Designing a minibinder for a CBF/NF-Y/archaeal histone domain protein

The target is the transcription factor CBF/NF-Y/archaeal histone domain-containing protein from an Omnitrophica bacterium.

Target sequence: MSGINWDDKAKDIFDKVISNLPQFHRTIAEKLVKESAENLARDRNSSIVQEKDLVAAFFKEVPPAFKEMMRRLFNKLGIEYEE

Starting minibinder sequence: SEEEELEEEMEKLKKKLIRVIRRAFSGLNPEEAEYRWFFFYAFANNGKGKSHHREEEAKEVAEGLSSEDLAEIRRLARKLQRLFFRFMELRLNQ

Folding the sequences together gives this model.
């Protein structure tokens, strides 16, 4: 199995979101969201993680209690999302 | 700054939470302890009728705990969540 590549915009968005989290949170959030986004891309038979996979991964992985805060962060960063 | 002070406090709480978890679960290596504190933190206030695909894993981990240990872990996890939300309010209002 070859590794999966990331679209440049998707990677940029991922880095921006993670960098806005407090330090204690970053490593585990990065791991879980990255794995989820790569799995979503594979599920649609893609070799490239795109922005839509990353956004979907965030909505899938973020627990319900955190979702409003995530939406506010996306809005501040100019990240478009479909709920 | 208030953000820096909150980060320091959250780091202290994370360390305390990990220490309590390591005492409550025998034989955990550091990687397992790191993963488990996050589950307790992430689902500390998950109420009835709200679901998440990882919630069952978090519940299975909790089943191995005494009621005393679980209560202390949840108390620390909820406090850590409250500090996280305060930090994000400061960040988002800049």
């Amino acid at each position: 199995m070859s590794g999966i590549n990331w679209d440049d915009k998707a990677k940029d968005i991922f880095d921006k979101v993670i960098s806005n989290l407090p330090q204690f949170h970053r490593t585990i959030a990065e791991k879980l969201v990255k794995e989820s986004a790569e799995n979503l891309a594979r599920d649609r038979n893609s070799s490239i993680v795109q922005e839509k996979d990353l956004v979907a991964a965030f909505f899938k992985e973020v627990p319900p209690a955190f979702k409003e805060m995530m939406r506010r962060l996306f809005n501040k960063l100019g990240i478009e999302y479909e709920e | 700054s208030e953000e820096e002070e909150l980060e320091e406090e959250m780091e202290k709480l994370k360390k305390k939470l990990i220490r309590v978890i390591r005492r409550a679960f025998s034989g955990l290596n550091p990687e397992e302890a790191e993963y488990r504190w996050f589950f307790f933190y992430a689902f500390a206030n998950n109420g009835k009728g709200k679901s998440h695909h990882r919630e069952e894993e978090a519940k299975e981990v909790a089943e191995g705990l005494s009621s005393e240990d679980l209560a202390e872990i949840r108390r620390l996890a909820r406090k850590l969540q409250r500090l996280f939300f305060r930090f994000m309010e400061l960040r988002l209002n800049q």

All structures and binding effects described here come from computed models of the complex, not from measurements.

The first design carries Arg91→Lys in the binder's fourth helix, and predicted affinity is essentially unchanged. Arginine donates a hydrogen bond to the backbone of target Asn20, whereas lysine simply rests against that residue. Both keep a main-chain hydrogen bond to target Lys76. The starting sequence remains the current lead.

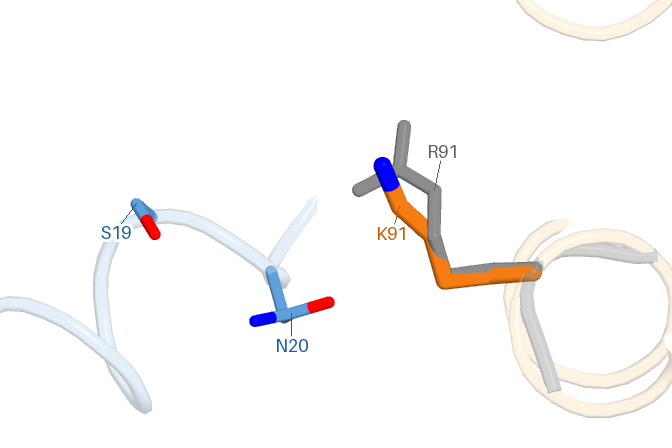
Arg91→Lys near target Ser19 and Asn20, with the old side chain in gray, the new one in orange and target residues in blue. In every panel, a dashed line is a polar contact in that particular model; the text follows the consensus of the predictions, so the two can differ.

With Met10→Phe in the first helix and Arg91→Gln, the modelled interface deteriorates. Methionine touches target Pro22 and Phe24, but the stiffer phenylalanine reaches only Phe24, and Gln91 gives up the bond to target Asn20. Either mutation could be responsible, and neither is kept.

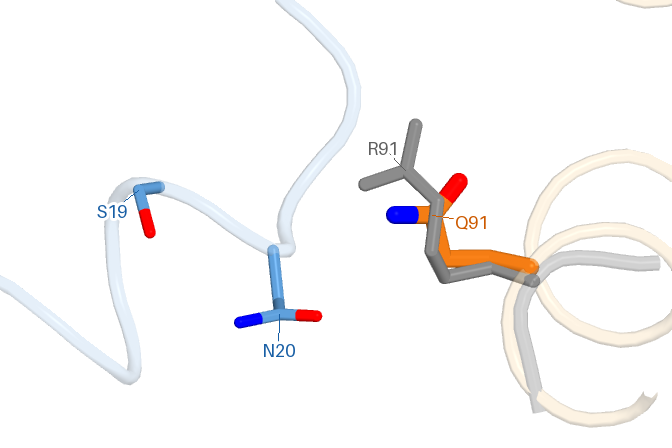
Arg91→Gln beside target Ser19 and Asn20.

Combining Phe38→Asp in the second helix with His52→Val in the following loop puts the design far behind in the prediction. Phe38 covers target His25, Ile28 and Leu32; aspartate retains only Ile28, although it forms a salt bridge with target Lys31. His52 hydrogen-bonds to the backbone of target Lys60 and Glu61 and lies against Pro63 and Pro64, while valine makes no lasting contact. The new ion pair appears to be poor compensation for these combined losses.

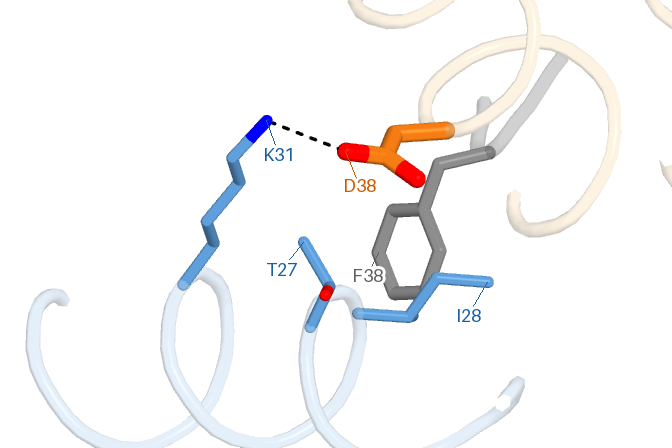
Phe38→Asp with target Thr27, Ile28 and Lys31, the old binder superimposed on the new pose.

Ala42→Ser, in the second helix, leaves the modelled interface about level. Alanine only grazes target Pro63 and Phe66, and the slightly larger serine settles against Pro63. The closer fit brings no evident benefit, and the current lead stands.

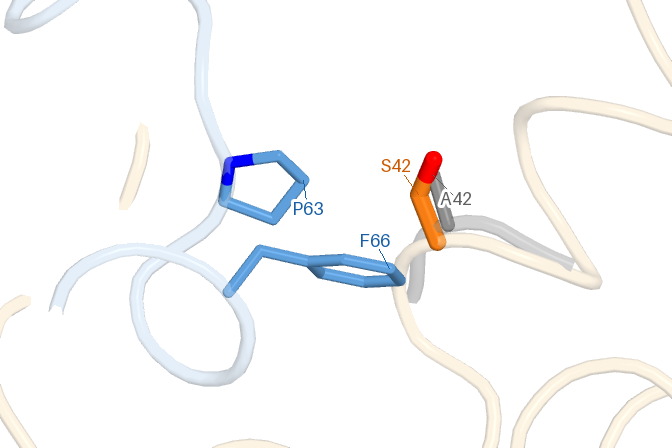
Ala42→Ser next to target Pro63 and Phe66.

The next design pairs Glu31→Tyr with Tyr41→Phe, both in the second helix, and predicted affinity holds steady. Glu31 makes no consistent contact, and its replacement merely brushes target Lys31. Phe41 loses tyrosine's hydrogen bond to target His25 but keeps the ring contacts with Phe24, His25 and Phe66, suggesting that the ring matters more than the hydroxyl. The pair is not adopted.

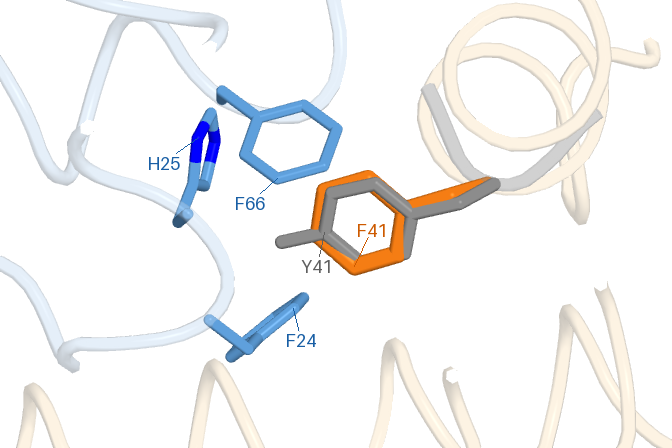
Tyr41→Phe among target Phe24, His25 and Phe66.

Asn46→Ser, in the loop after the second helix, makes no appreciable difference to the prediction. Asparagine has only a glancing contact with target Pro64, and the shorter serine has none that persists. This position seems peripheral, and Asn46 stays.

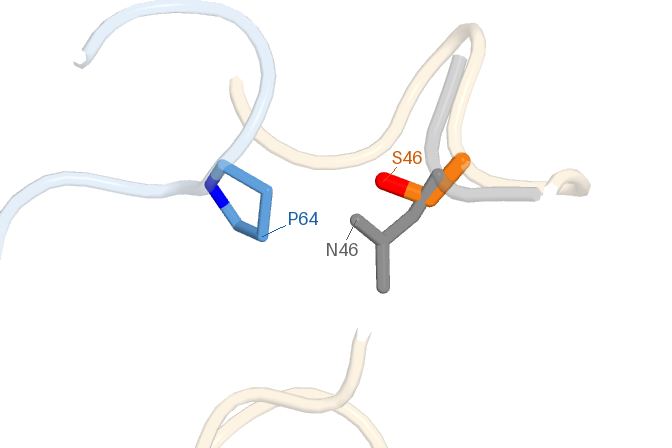
Asn46→Ser near target Pro64.

When Tyr41→Trp is introduced, the modelled interface improves. Tryptophan meets the same target residues, Phe24, His25 and Phe66, without tyrosine's hydrogen bond. Its broader ring probably fills this aromatic site more completely. Nearby, binder Lys14 gains a hydrogen bond to the backbone of target Phe24, and binder Glu7 now rests against target Gln23. This design becomes the current lead.

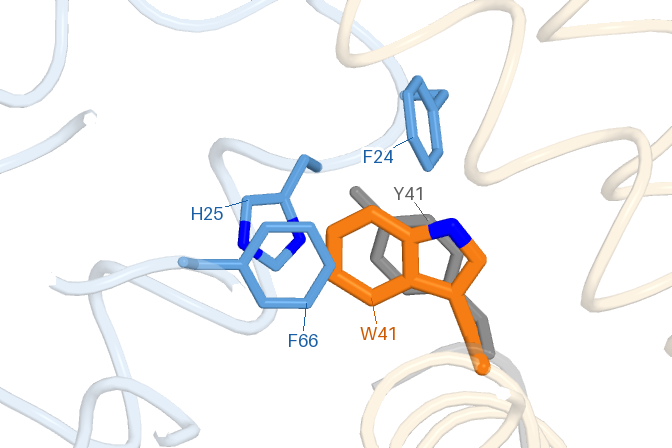
Tyr41→Trp among target Phe24, His25 and Phe66.

Phe84→Tyr, in the fourth helix, comes out even with the current lead in the prediction. Phenylalanine contacts target Pro22, Phe24, His25, Phe66 and Met69. Tyrosine adds a hydrogen bond to His25 but loses Met69, and binder Lys14 loses its bond to the target backbone. The gain and losses may cancel, and the mutation is set aside.

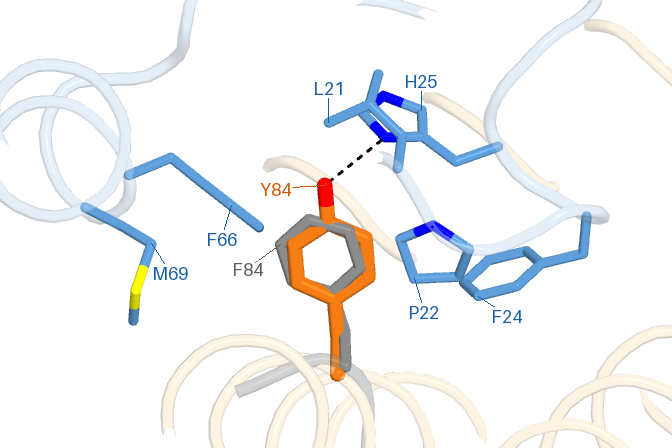
Phe84→Tyr with target Leu21, Pro22, Phe24, His25, Phe66 and Met69.

Predicted affinity also changes little with Phe84→Ile. The smaller, branched side chain keeps only target Phe24 and Phe66, while binder His52 gains a hydrogen bond to the backbone of target Val62. Position 84 apparently tolerates the loss of its ring, though the current lead retains Phe84.

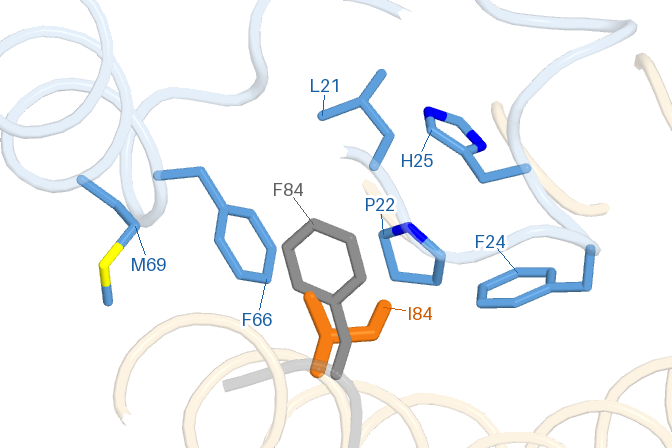
Phe84→Ile with target Leu21, Pro22, Phe24, His25, Phe66 and Met69.

Predicted affinity falls when Arg54→Met in the third helix accompanies Gln81→Phe in the fourth. Uncharged methionine cannot reproduce arginine's salt bridge with target Glu61, and binder His52 also loses its close packing against that residue. Phe81 keeps glutamine's contact with target Phe66 and adds Ala65. The broken salt bridge is a plausible cause, but the mutations are not tested separately. Both are dropped.

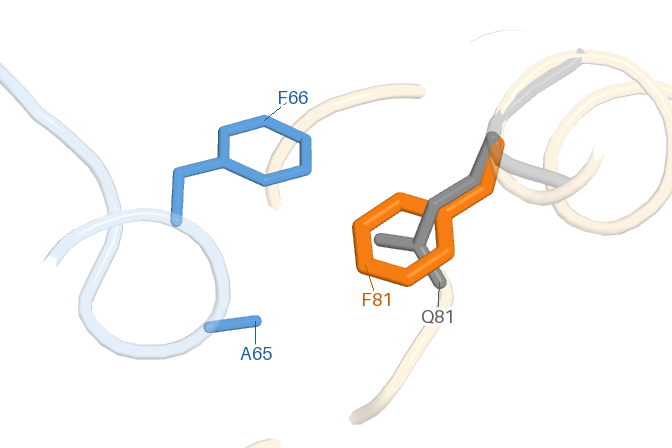
Gln81→Phe beside target Ala65 and Phe66.

A design with Leu80→Glu and Phe84→Leu, a turn apart in the fourth helix, comes out ahead in the prediction. Leu80 lies against target Phe24, whereas glutamate hydrogen-bonds to target His25. Leu84 keeps target Pro22, His25 and Phe66 but releases Phe24 and Met69. Binder Met10 and Trp37 also shift from Phe24 to His25, and Trp41 reaches target Pro63. The interface seems to reorganize around the histidine, whose ring offers both a packing surface and a polar partner. Both mutations join Trp41 in the current lead.

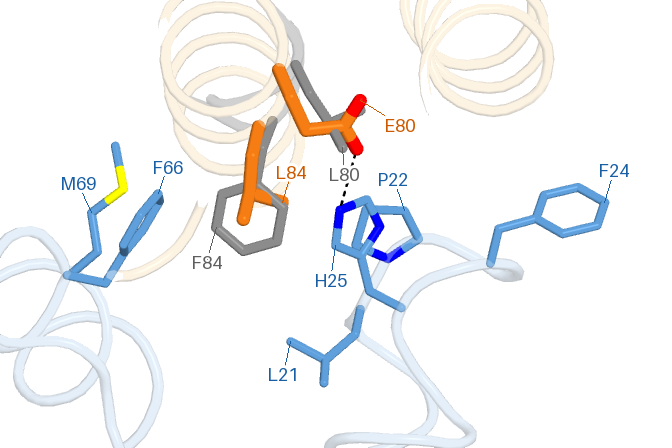
Leu80→Glu and Phe84→Leu with target Leu21, Pro22, Phe24, His25, Phe66 and Met69.

Met10→Gln together with Leu92→Ile, near the end of the fourth helix, falls behind in the prediction. Methionine fits against target Pro22 and His25, which glutamine only skims. Isoleucine preserves leucine's contacts with target Met69, Arg72 and Leu73, so suspicion rests mainly on position 10. Neither mutation is retained.

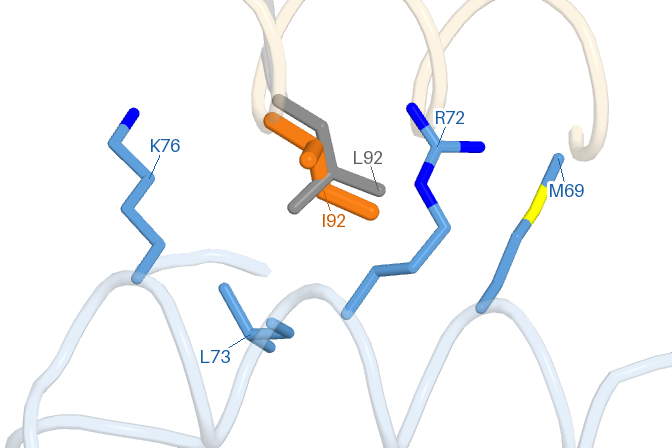
Leu92→Ile against target Met69, Arg72, Leu73 and Lys76.

With Met10→Gln alone, the modelled interface again deteriorates. Glutamine touches target Pro22 and Phe24 but leaves His25. Although similar to methionine in length, it ends in a polar amide, which is probably less suited to lying against these rings. This mutation could account for the preceding result by itself, and Met10 stays.

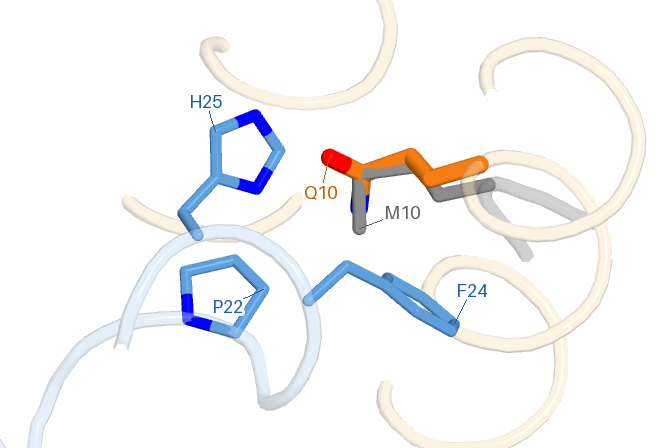
Met10→Gln near target Pro22, Phe24 and His25.

The next design combines the loop mutation Lys50→Asp with the reversion Glu80→Leu, and predicted affinity falls. Position 50 trades its contact with target Pro64 for a salt bridge with target Lys67. Leu80 returns to target Phe24 and cannot hydrogen-bond to His25, from which binder Met10 and Trp37 also withdraw. The current lead is unchanged.

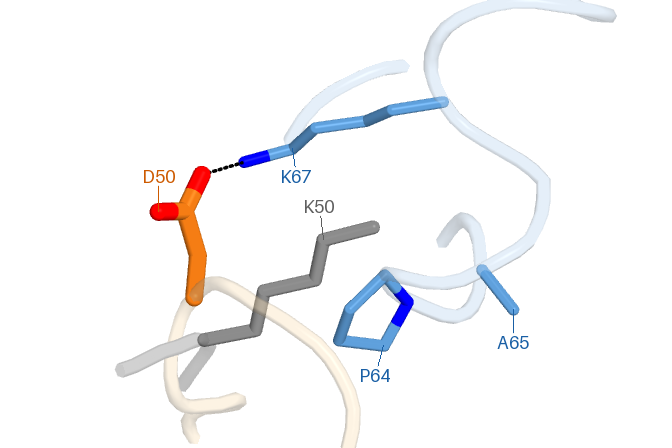
Lys50→Asp near target Pro64, Ala65 and Lys67.

For Phe85→Arg, in the fourth helix, the prediction is roughly a tie. Phenylalanine rests on target Ala65, Phe66 and Met69. Arginine keeps Met69 and hydrogen-bonds to the backbone of Ala65, so a polar contact may substitute for some lost packing. Phe85 is retained.

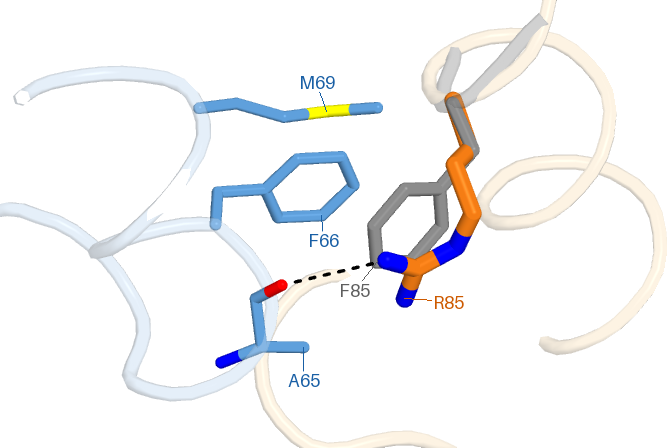
Phe85→Arg with target Ala65, Phe66 and Met69.

The modelled interface deteriorates sharply under Met10→Gln and Tyr35→Arg. Gln10 scarcely reaches target Pro22 and His25. In the second helix, Tyr35 lies against target Leu32, while arginine makes only faint contact with Ile28 and Leu32. The drop exceeds that for Gln10 alone, suggesting that this hydrophobic patch prefers a ring to a charge. The design is discarded.

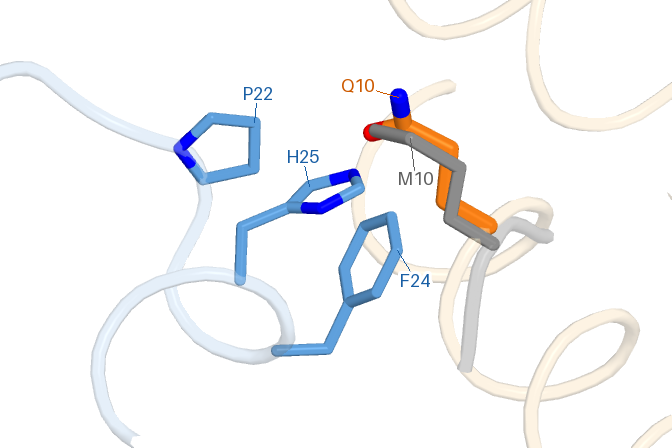
Met10→Gln beside target Pro22, Phe24 and His25.

Pairing Met10→Gln with Arg91→Lys lowers predicted affinity substantially. Gln10 now touches only target Phe24, and Lys91 lacks arginine's hydrogen bond to the backbone of target Asn20. Lysine is neutral in the starting design, so that bond may matter more once the packing at position 10 is disturbed. The current lead keeps both original residues.

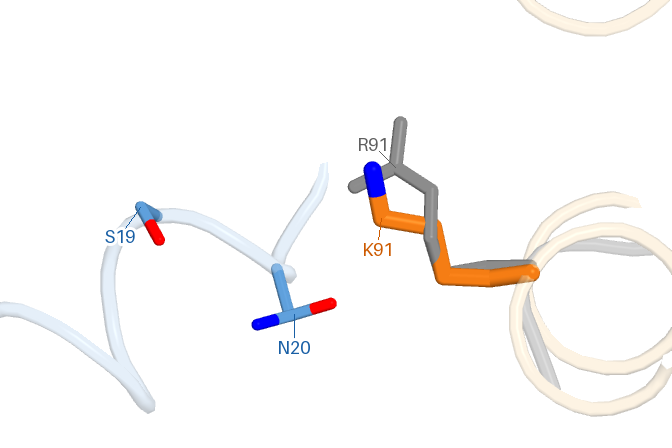
Arg91→Lys near target Ser19 and Asn20.

Gln94→Glu, at the binder's C-terminus, has no clear effect on the modelled interface. Both residues only graze target Lys76, and the added negative charge forms no salt bridge, perhaps because the chain end is mobile. The mutation is not carried forward.

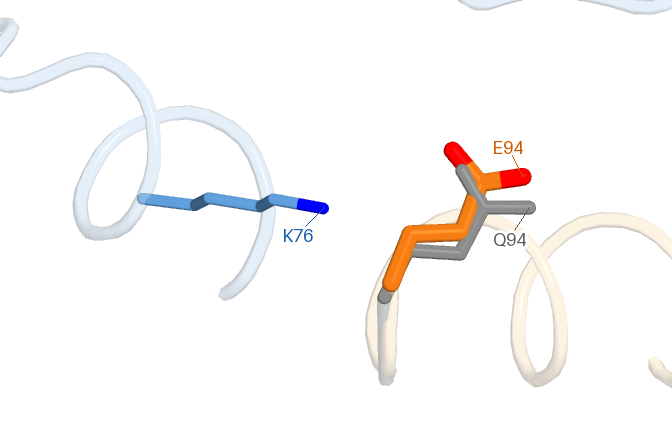
Gln94→Glu near target Lys76.

Glu80→Leu on its own comes out far behind in the prediction and is rejected. The hydrogen bond to target His25 disappears, Leu80 turns to Phe24, and binder Met10 and Trp37 move from His25 back to Phe24. Glu80 therefore appears central to the arrangement around the histidine, at least alongside Leu84. The milder loss when Asp50 is also present hints that its salt bridge offers some compensation.

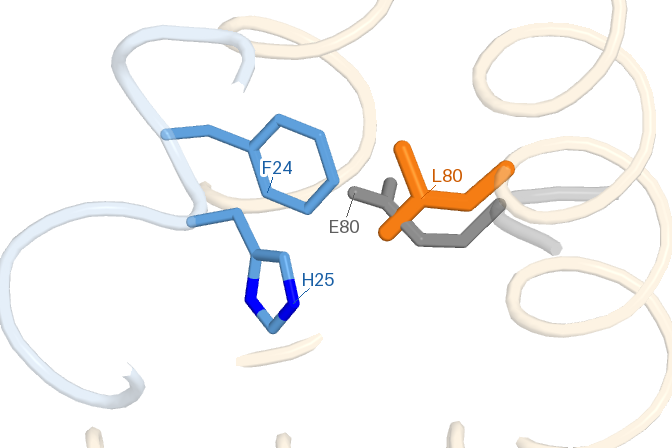
Glu80→Leu beside target Phe24 and His25.

The best design overall carries Tyr41→Trp, Leu80→Glu and Phe84→Leu. It comes out far ahead of the starting design in the prediction, and its interface is modelled with confidence.

Final sequence: SEEEELEEEMEKLKKKLIRVIRRAFSGLNPEEAEYRWFFFWAFANNGKGKSHHREEEAKEVAEGLSSEDLAEIRRLARKEQRLLFRFMELRLNQ

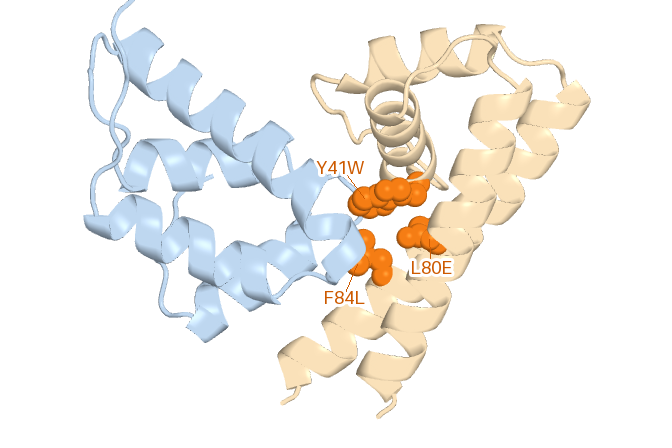
The final complex, with the target in pale blue, the binder in pale orange and the side chains that differ from the start as orange spheres.

The predictions favor a binder organized around target His25 and the neighboring rings of Pro22, Pro63 and Phe66. At the center, they favor a large aromatic side chain at binder position 41, a glutamate at 80 to hydrogen-bond with His25, and a flexible hydrophobic residue such as methionine at 10. Position 84 accepts several bulky side chains, with leucine accompanying Glu80 in the best design. Around this center, the preferred designs keep aromatic Tyr35 and Phe38 on the target's Ile28 and Leu32 patch, His52 against the target backbone from Lys60 to Val62, Arg54 paired with target Glu61, and Arg91 bonded to target Asn20. The evidence for these outer positions is less direct, because it comes from paired mutations.

The models argue most clearly against glutamine at binder position 10 and, with Leu84 present, leucine at 80. They also suggest avoiding charges in place of the rings at 35 and 38, and preserving the polar contacts of 52 and 54. The substitutions tried at 42, 46, 85 and 94 are tolerated but bring no predicted gain.